# Side-chain replacements in an antibody against a flagellar operon protein

The starting design was an antibody Fv modelled against a flagellar operon protein from Bacteriovoracales, possibly a single domain of it.

Target sequence: MERVTHQLTISKHAKKRLLERQIHFSENDYSRLNEAAHKLKLKGVKESLVITDDAAFILDIDRYCLITAVNKDELSDNIFTKIDATMIL

Starting design: VH: QVQLVQSGAEVKKPGSSVKVSCKASGGIFSSLPIHWVRQAPGQGLEWMGEILPSLGDTDYNQRFKGRVTITADESTSTAYMELSSLRSEDTAVYYCARLYVATTEGPIDIWGQGTLVTVSS VL: DIVMTQTPLSLSVTPGQPASISCRSSQSVENDYGDNFLHWYLQKPGQSPQLLIYEADDRFSGVPDRFSGSGSGTDFTLKISRVEAEDVGVYYCMQNLYLPLTFGQGTKLEIK

Predicted structure:
Amino acid sequence: MERVTHQLTISKHAKKRLLERQIHFSENDYSRLNEAAHKLKLKGVKESLVITDDAAFILDIDRYCLITAVNKDELSDNIFTKIDATMIL
Amino acid sequence: QVQLVQSGAEVKKPGSSVKVSCKASGGIFSSLPIHWVRQAPGQGLEWMGEILPSLGDTDYNQRFKGRVTITADESTSTAYMELSSLRSEDTAVYYCARLYVATTEGPIDIWGQGTLVTVSS
Amino acid sequence: DIVMTQTPLSLSVTPGQPASISCRSSQSVENDYGDNFLHWYLQKPGQSPQLLIYEADDRFSGVPDRFSGSGSGTDFTLKISRVEAEDVGVYYCMQNLYLPLTFGQGTKLEIK
Repeated sequence: MERVTHQLTISKHAKKRLLERQIHFSENDYSRLNEAAHKLKLKGVKESLVITDDAAFILDIDRYCLITAVNKDELSDNIFTKIDATMIL
Repeated sequence: QVQLVQSGAEVKKPGSSVKVSCKASGGIFSSLPIHWVRQAPGQGLEWMGEILPSLGDTDYNQRFKGRVTITADESTSTAYMELSSLRSEDTAVYYCARLYVATTEGPIDIWGQGTLVTVSS
Repeated sequence: DIVMTQTPLSLSVTPGQPASISCRSSQSVENDYGDNFLHWYLQKPGQSPQLLIYEADDRFSGVPDRFSGSGSGTDFTLKISRVEAEDVGVYYCMQNLYLPLTFGQGTKLEIK
């Protein structure tokens, strides 16, 4: 029984990836992903790939946590497993 | 420049209600959470609840069960916290805040100036 | 609810001397990814709280490097290497991993 906070958090791993891959993550990006997480939670999704114009993000919906990020240009170079849903913003 | 500006101080009688406003300016309102935190005189900080304005999603501290209502008006970029059935122990400064949000330009953490609510007969 | 316990509840420090504040949570505030959802705030007299340290050990923008945080899981520490007059106020730890969000009782820092 853990009532996890309903505000999206950014893991240390994700923060590292944002810097390494030079992915700009603005207040607006945060707000869009936070909204996406709330909507996906209502649909019972556990892990989601969320794609924006510039990047793709992996979210742990049960924990409201951004796990990692990749540049959209490099998306085809990555294998994503255990993704319940994909949301394109 | 992002700011949260709150309504002015209020004096209320026991049993009445108070509604404190929090206007956001200079930034994104609808898609970012707004939190409410209170502080009784000489006491610590107590989280009351939160709202995500665009979806109307709220979370409340169960300690206030049924007495707190948090709402938002996207058209005016204003969040509200209403506390009903006031008691003298509800005398406190009430803050709205955007608590820690990570961005590549640095974290965001912004608090309103606080609103003193005094409950006395 | 997660109880956040701060020690000491007050400090009186000579300028230039170090200070240390402990915060312990009643259960772990570390998530499955190793992130510690423990933050330190300073409330200066007559002001709103301001963030000093987030996620246990990262300094918020503009916070002097004499402030540092450490710890994980349930046991966290805020250190001030050399206390200055502007550091006066009440320090709070706060956890935001679980609802409700909870704060420690506060540690009042005064200058001797």

Binder residues are marked HC (heavy chain) or LC (light chain) and numbered sequentially along each chain, not by an antibody scheme. All structures were predicted, and every outcome came from scoring them rather than from measurement.

CDR-H1 and CDR-H2 lay along the target's helix from E27 to K39, while CDR-H3 reached target Q7, F25 and Y30. CDR-L3 paired with the backbone of the target's N-terminal segment. CDR-L1 met target D60 and R63, and acidic CDR-L2 residues faced target K12 and K15. This was the first working design, the reference that a variant had to outrank to be carried forward.

## The light-chain loops and neighbouring heavy-chain contacts

HC V101->A + LC D32->R ranked lower. The alanine still touched target Y30. The arginine formed a salt bridge with target D60, but put a positive charge beside target R63, the aspartate's former partner. That repulsion may have contributed.

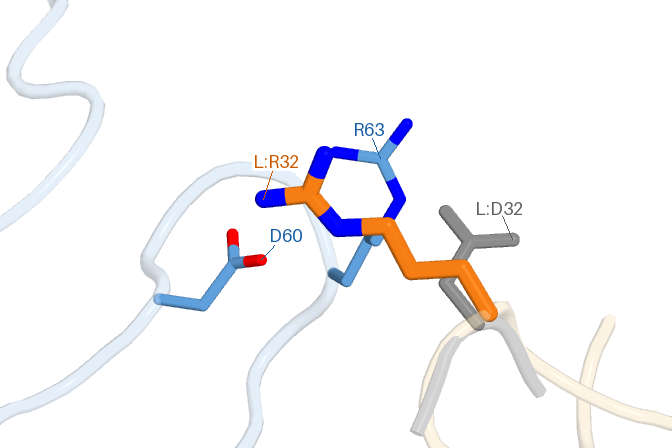
LC D32->R is shown with the old side chain in gray, the new one in orange, and target D60 and R63 in blue. Each close-up shows one of several predicted models, with close polar atoms joined by dashes; a bond that most other predictions lack is treated as absent in the text.

LC Y33->K + LC N96->L left predicted affinity about the same. Lysine exchanged tyrosine's hydrogen bond to target D60 for a salt bridge, perhaps offsetting the lost packing on target C65. LC position 96 stayed at the fringe of the interface.

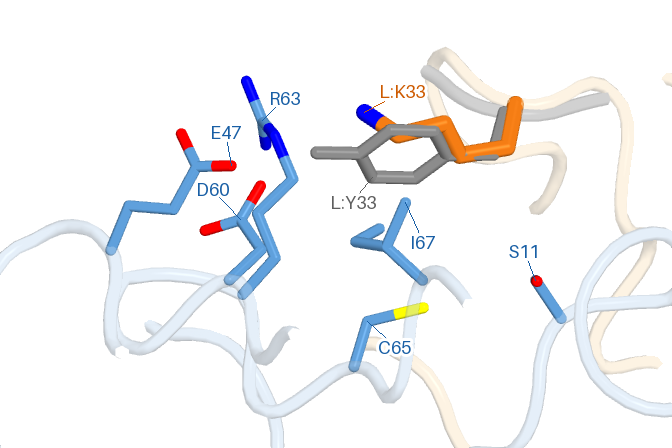
LC Y33->K is shown with target D60, R63, C65 and I67 among its neighbours.

HC I28->L + LC L97->K was predicted to be harmless. Leucine kept contact with target E27 and N28 but not S31, and the lysine lacked the earlier backbone hydrogen bond to target T5. Neither lost contact appeared essential.

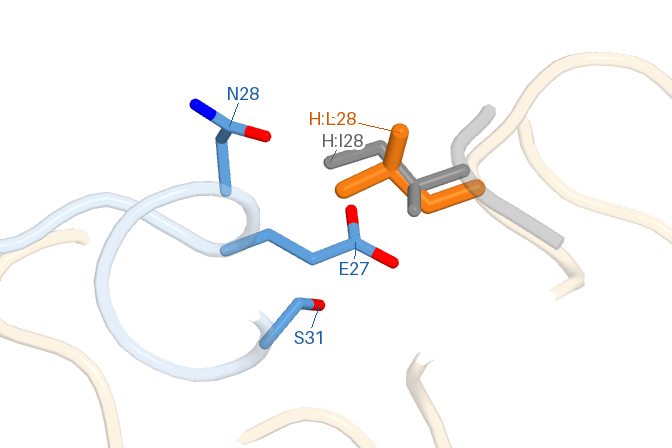
HC I28->L is shown beside target E27, N28 and S31.

With LC D57->T + LC Y98->D, the modelled interaction got weaker. Threonine gave up the salt bridge to target K12, and aspartate lost the tyrosine's packing against target E2 and V4. Either loss could have been responsible.

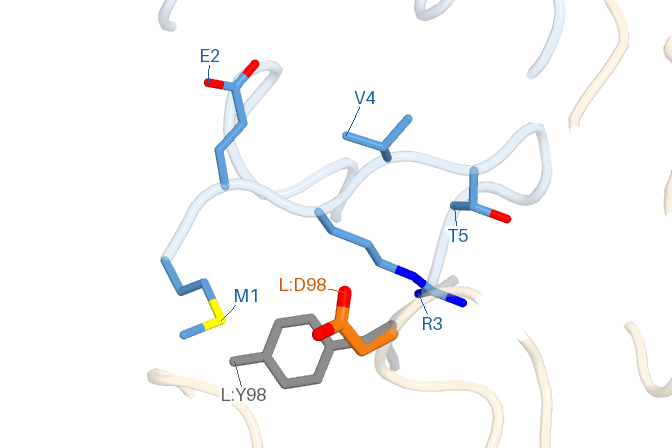
LC Y98->D is shown with target residues M1 through T5.

HC I28->N + LC F37->Q ranked level with the working design. Asparagine kept target S31 but let go of E27 and N28, while glutamine only grazed target T9, where the ring had rested. New contacts from HC P33 and HC E50 to target H6 may have compensated.

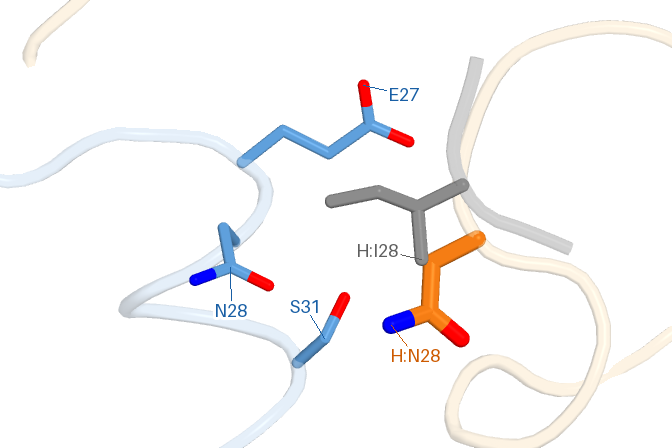
HC I28->N is shown near target E27, N28 and S31.

HC I28->R + LC L99->D was far inferior by the score. The complex could not be placed reliably, so its new contacts were unknown. LC L99 had packed against target R3 and T5, and a charged group may have suited that spot poorly, though the arginine could not be cleared.

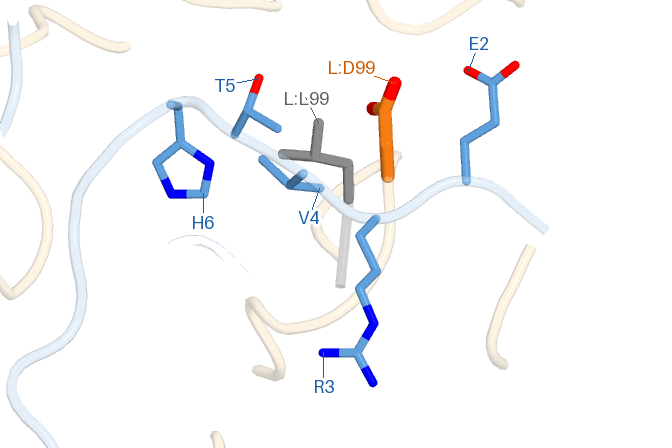
LC L99->D is shown with target residues E2 through H6.

## CDR-H3 and its surroundings

Predicted affinity decreased with HC H35->Q + HC E105->Q. The histidine's hydrogen bond to target Q7 disappeared, as did the glutamate's packing on target H24. Glutamine can form hydrogen bonds, but apparently lacked the fit to stand in here.

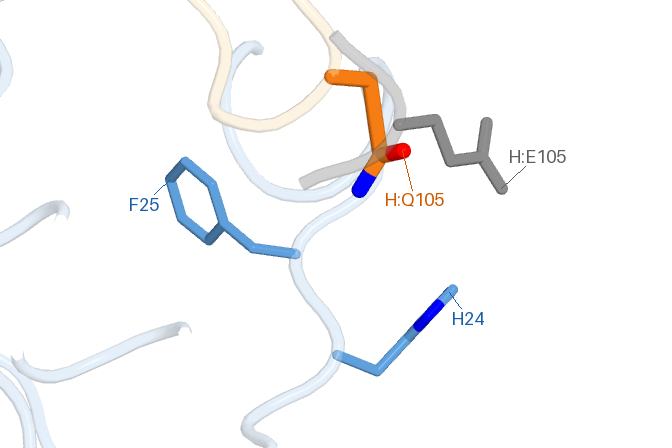
HC E105->Q is shown beside target H24 and F25.

HC T104->N + LC E55->N made little difference to the ranking. HC N104 lost threonine's contacts with target L18 and H24, but kept the bonds to the target's backbone at F25 and added one at I23. That may have balanced the loss of the LC E55 salt bridge to target K15.

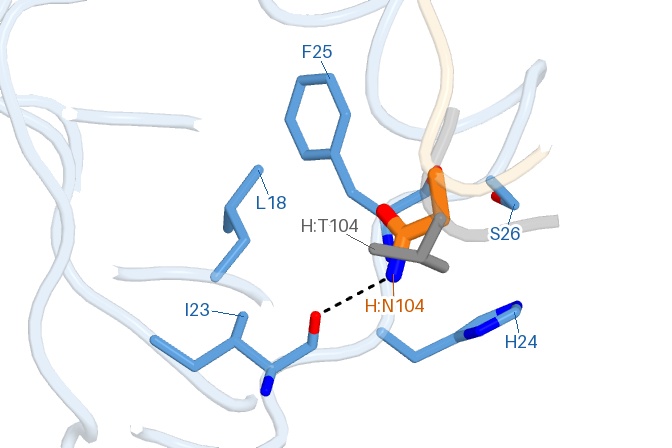
HC T104->N is shown with target L18 and I23 through S26.

## Along the target helix

HC I28->Q + HC L55->F ranked higher and became the working design. Glutamine kept isoleucine's packing on target E27 and S31 while adding hydrogen bonds to E27 and N28. Phenylalanine covered target H38 and K39, as leucine had, and also reached E35 and L42. Both the polar match and the broader ring plausibly helped, but neither was tested alone.

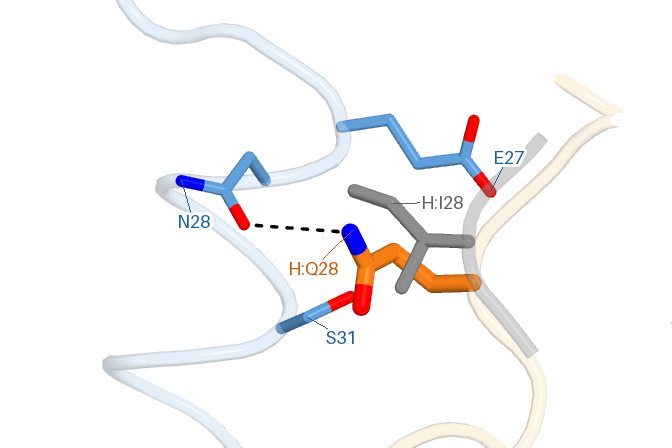
HC I28->Q is shown against target E27, N28 and S31.

HC S31->H + HC L52->I was predicted to be very harmful. Histidine retained serine's contacts and added packing on target E35. Isoleucine kept target H38 but lost H6, which also parted from HC P33 and HC E50. Branching nearer the backbone may have disturbed the fit around target H6, although the bulkier histidine could also have mattered.

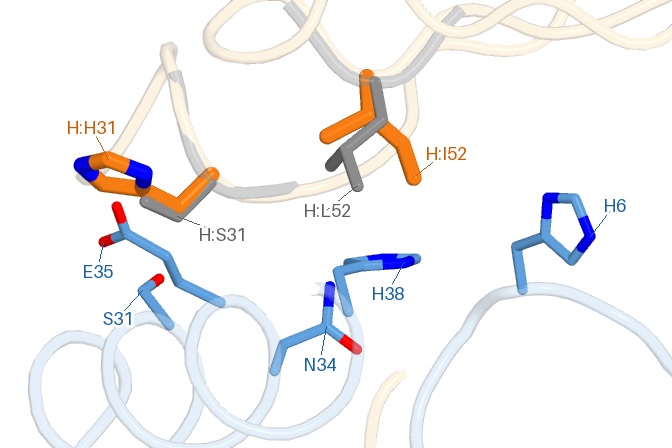
HC S31->H + HC L52->I is shown with target H6, S31, N34, E35 and H38.

The modelled interaction got stronger with HC L32->F + HC S54->K, and both were carried forward. The ring added target S31 to leucine's contacts with E27 and Y30. Lysine formed a salt bridge with target E35, which serine had scarcely reached, and HC R98 gained one with target E27. Positive charge seemed to suit this acidic face.

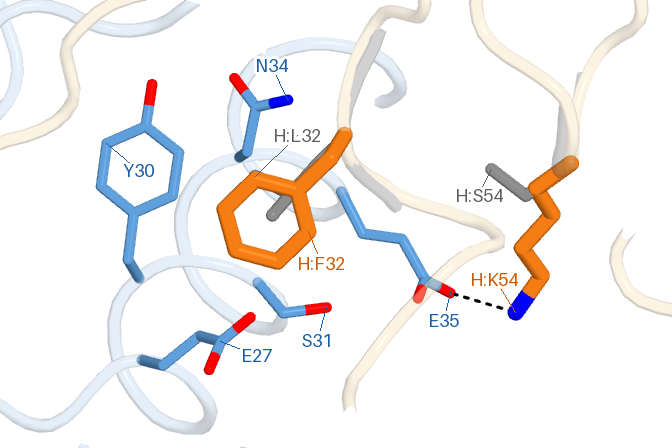
HC L32->F + HC S54->K is shown with target E27, Y30, S31, N34 and E35.

HC F32->Y + HC F55->N ranked far lower. Tyrosine gained a hydrogen bond to the backbone of target E27 but stopped packing on target S31. Asparagine surrendered nearly all of the ring's contact with target E35, H38 and K39, which looked like the larger cost.

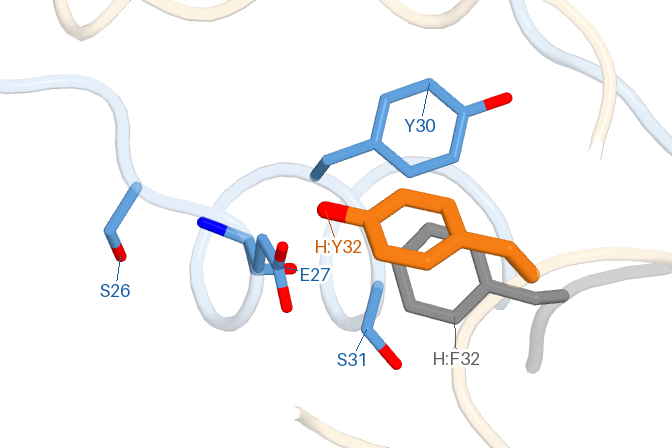
HC F32->Y is shown near target S26, E27, Y30 and S31.

## The helix face and the light-chain flank

Predicted affinity decreased sharply with HC V101->S + LC D57->E. Serine touched target Q7 instead of Y30, removing a nonpolar contact with that ring. Glutamate kept aspartate's charge yet lost its salt bridge to target K12, suggesting that length mattered as well as charge.

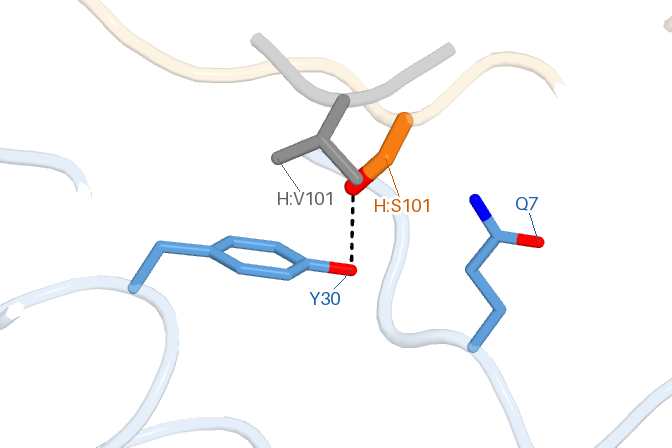
HC V101->S is shown with target Q7 and Y30.

HC S31->G + LC F37->L was superior by the score and became the working design. Glycine made backbone hydrogen bonds to target S31, N34 and E35, where serine's backbone had bonded only N34. Removing the side chain may have let the loop settle closer. HC S30 also bonded target E35, although HC K54 lost its salt bridge. Leucine merely brushed target T9, so its contacts offered no explanation for the gain.

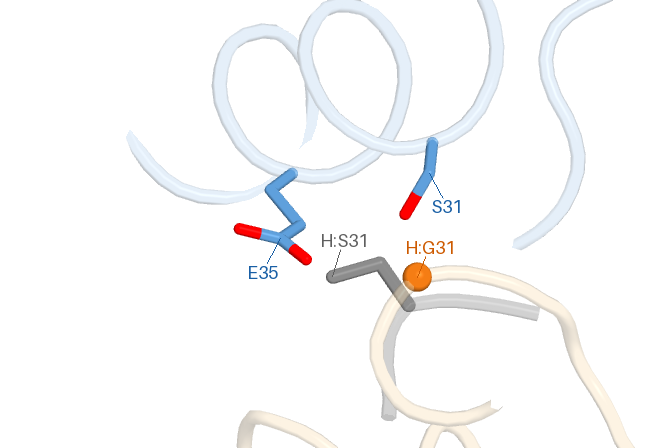
HC S31->G is shown beside target S31 and E35.

HC G31->S + LC Y33->R made the modelled interaction much weaker. Serine undid glycine's extra backbone bonds. Arginine formed salt bridges with target E47 and D60 but gave up tyrosine's packing on target D60, R63 and C65. Since lysine had been tolerated there, positive charge alone was an unlikely cause.

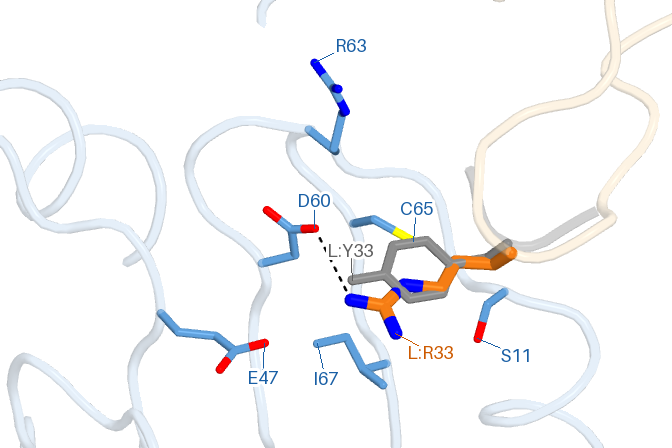
LC Y33->R is shown with target E47, D60, R63, C65 and I67.

HC G31->S + HC R98->N ranked far below the working design. The extra backbone bonds vanished again, and asparagine could not replace arginine's salt bridge to target E27. The repeated drop pointed toward glycine's value, without isolating it.

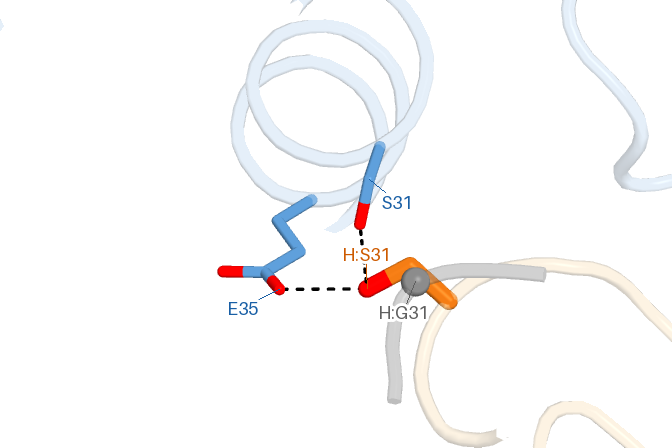
HC G31->S is shown near target S31 and E35.

HC E50->D + LC L97->K was predicted to be harmless, but offered no clear gain and was not kept. Aspartate preserved the hydrogen bond to target H6 while losing the packing. Lysine kept the backbone bond to target V4, which may explain why its closeness to positively charged target R3 was tolerated.

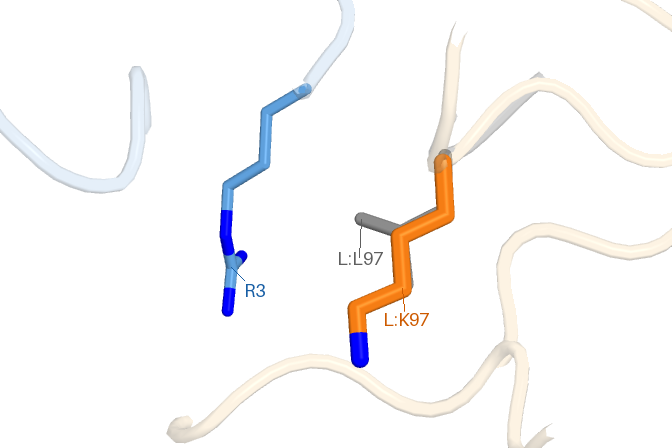
LC L97->K is shown beside target R3.

## The whole interface

The best design overall carried HC I28->Q + HC S31->G + HC L32->F + HC S54->K + HC L55->F + LC F37->L, and it ranked far higher than the start.

Final design: VH: QVQLVQSGAEVKKPGSSVKVSCKASGGQFSGFPIHWVRQAPGQGLEWMGEILPKFGDTDYNQRFKGRVTITADESTSTAYMELSSLRSEDTAVYYCARLYVATTEGPIDIWGQGTLVTVSS VL: DIVMTQTPLSLSVTPGQPASISCRSSQSVENDYGDNLLHWYLQKPGQSPQLLIYEADDRFSGVPDRFSGSGSGTDFTLKISRVEAEDVGVYYCMQNLYLPLTFGQGTKLEIK

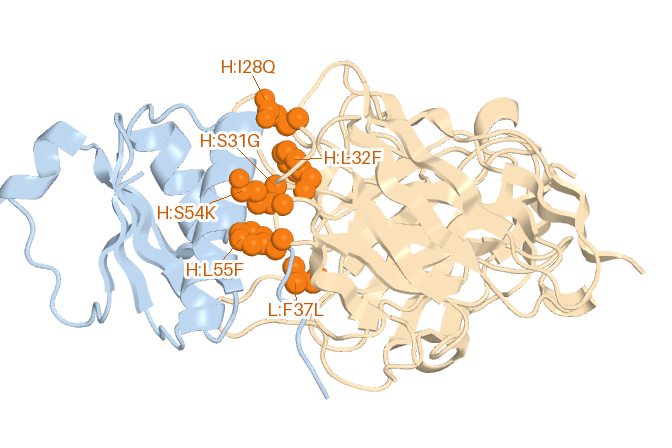
The final complex is shown with the target in pale blue, the binder in pale orange, and side chains that differ from the start as orange spheres.

The predictions favored a close fit along the target helix: polar glutamine at HC 28, glycine at HC 31, and phenylalanines at HC 32 and HC 55, against target Y30 and H38 respectively. They also favored long basic side chains at HC 54 and HC 98, facing target E35 and E27. Because replacements came in pairs, each preference remained an inference.

Elsewhere, they favored keeping nonpolar HC L52, HC V101 and LC L99, aromatic LC Y98, and the short acids LC D32 and LC D57 opposite target R63 and K12. HC 104 and LC 97, which bonded through their backbones, accepted other side chains. The changes to avoid, by these predictions, were small polar residues at HC 55 or HC 101, acids at LC 98 or LC 99, a reversed charge at LC 32, and a side chain restored at HC 31.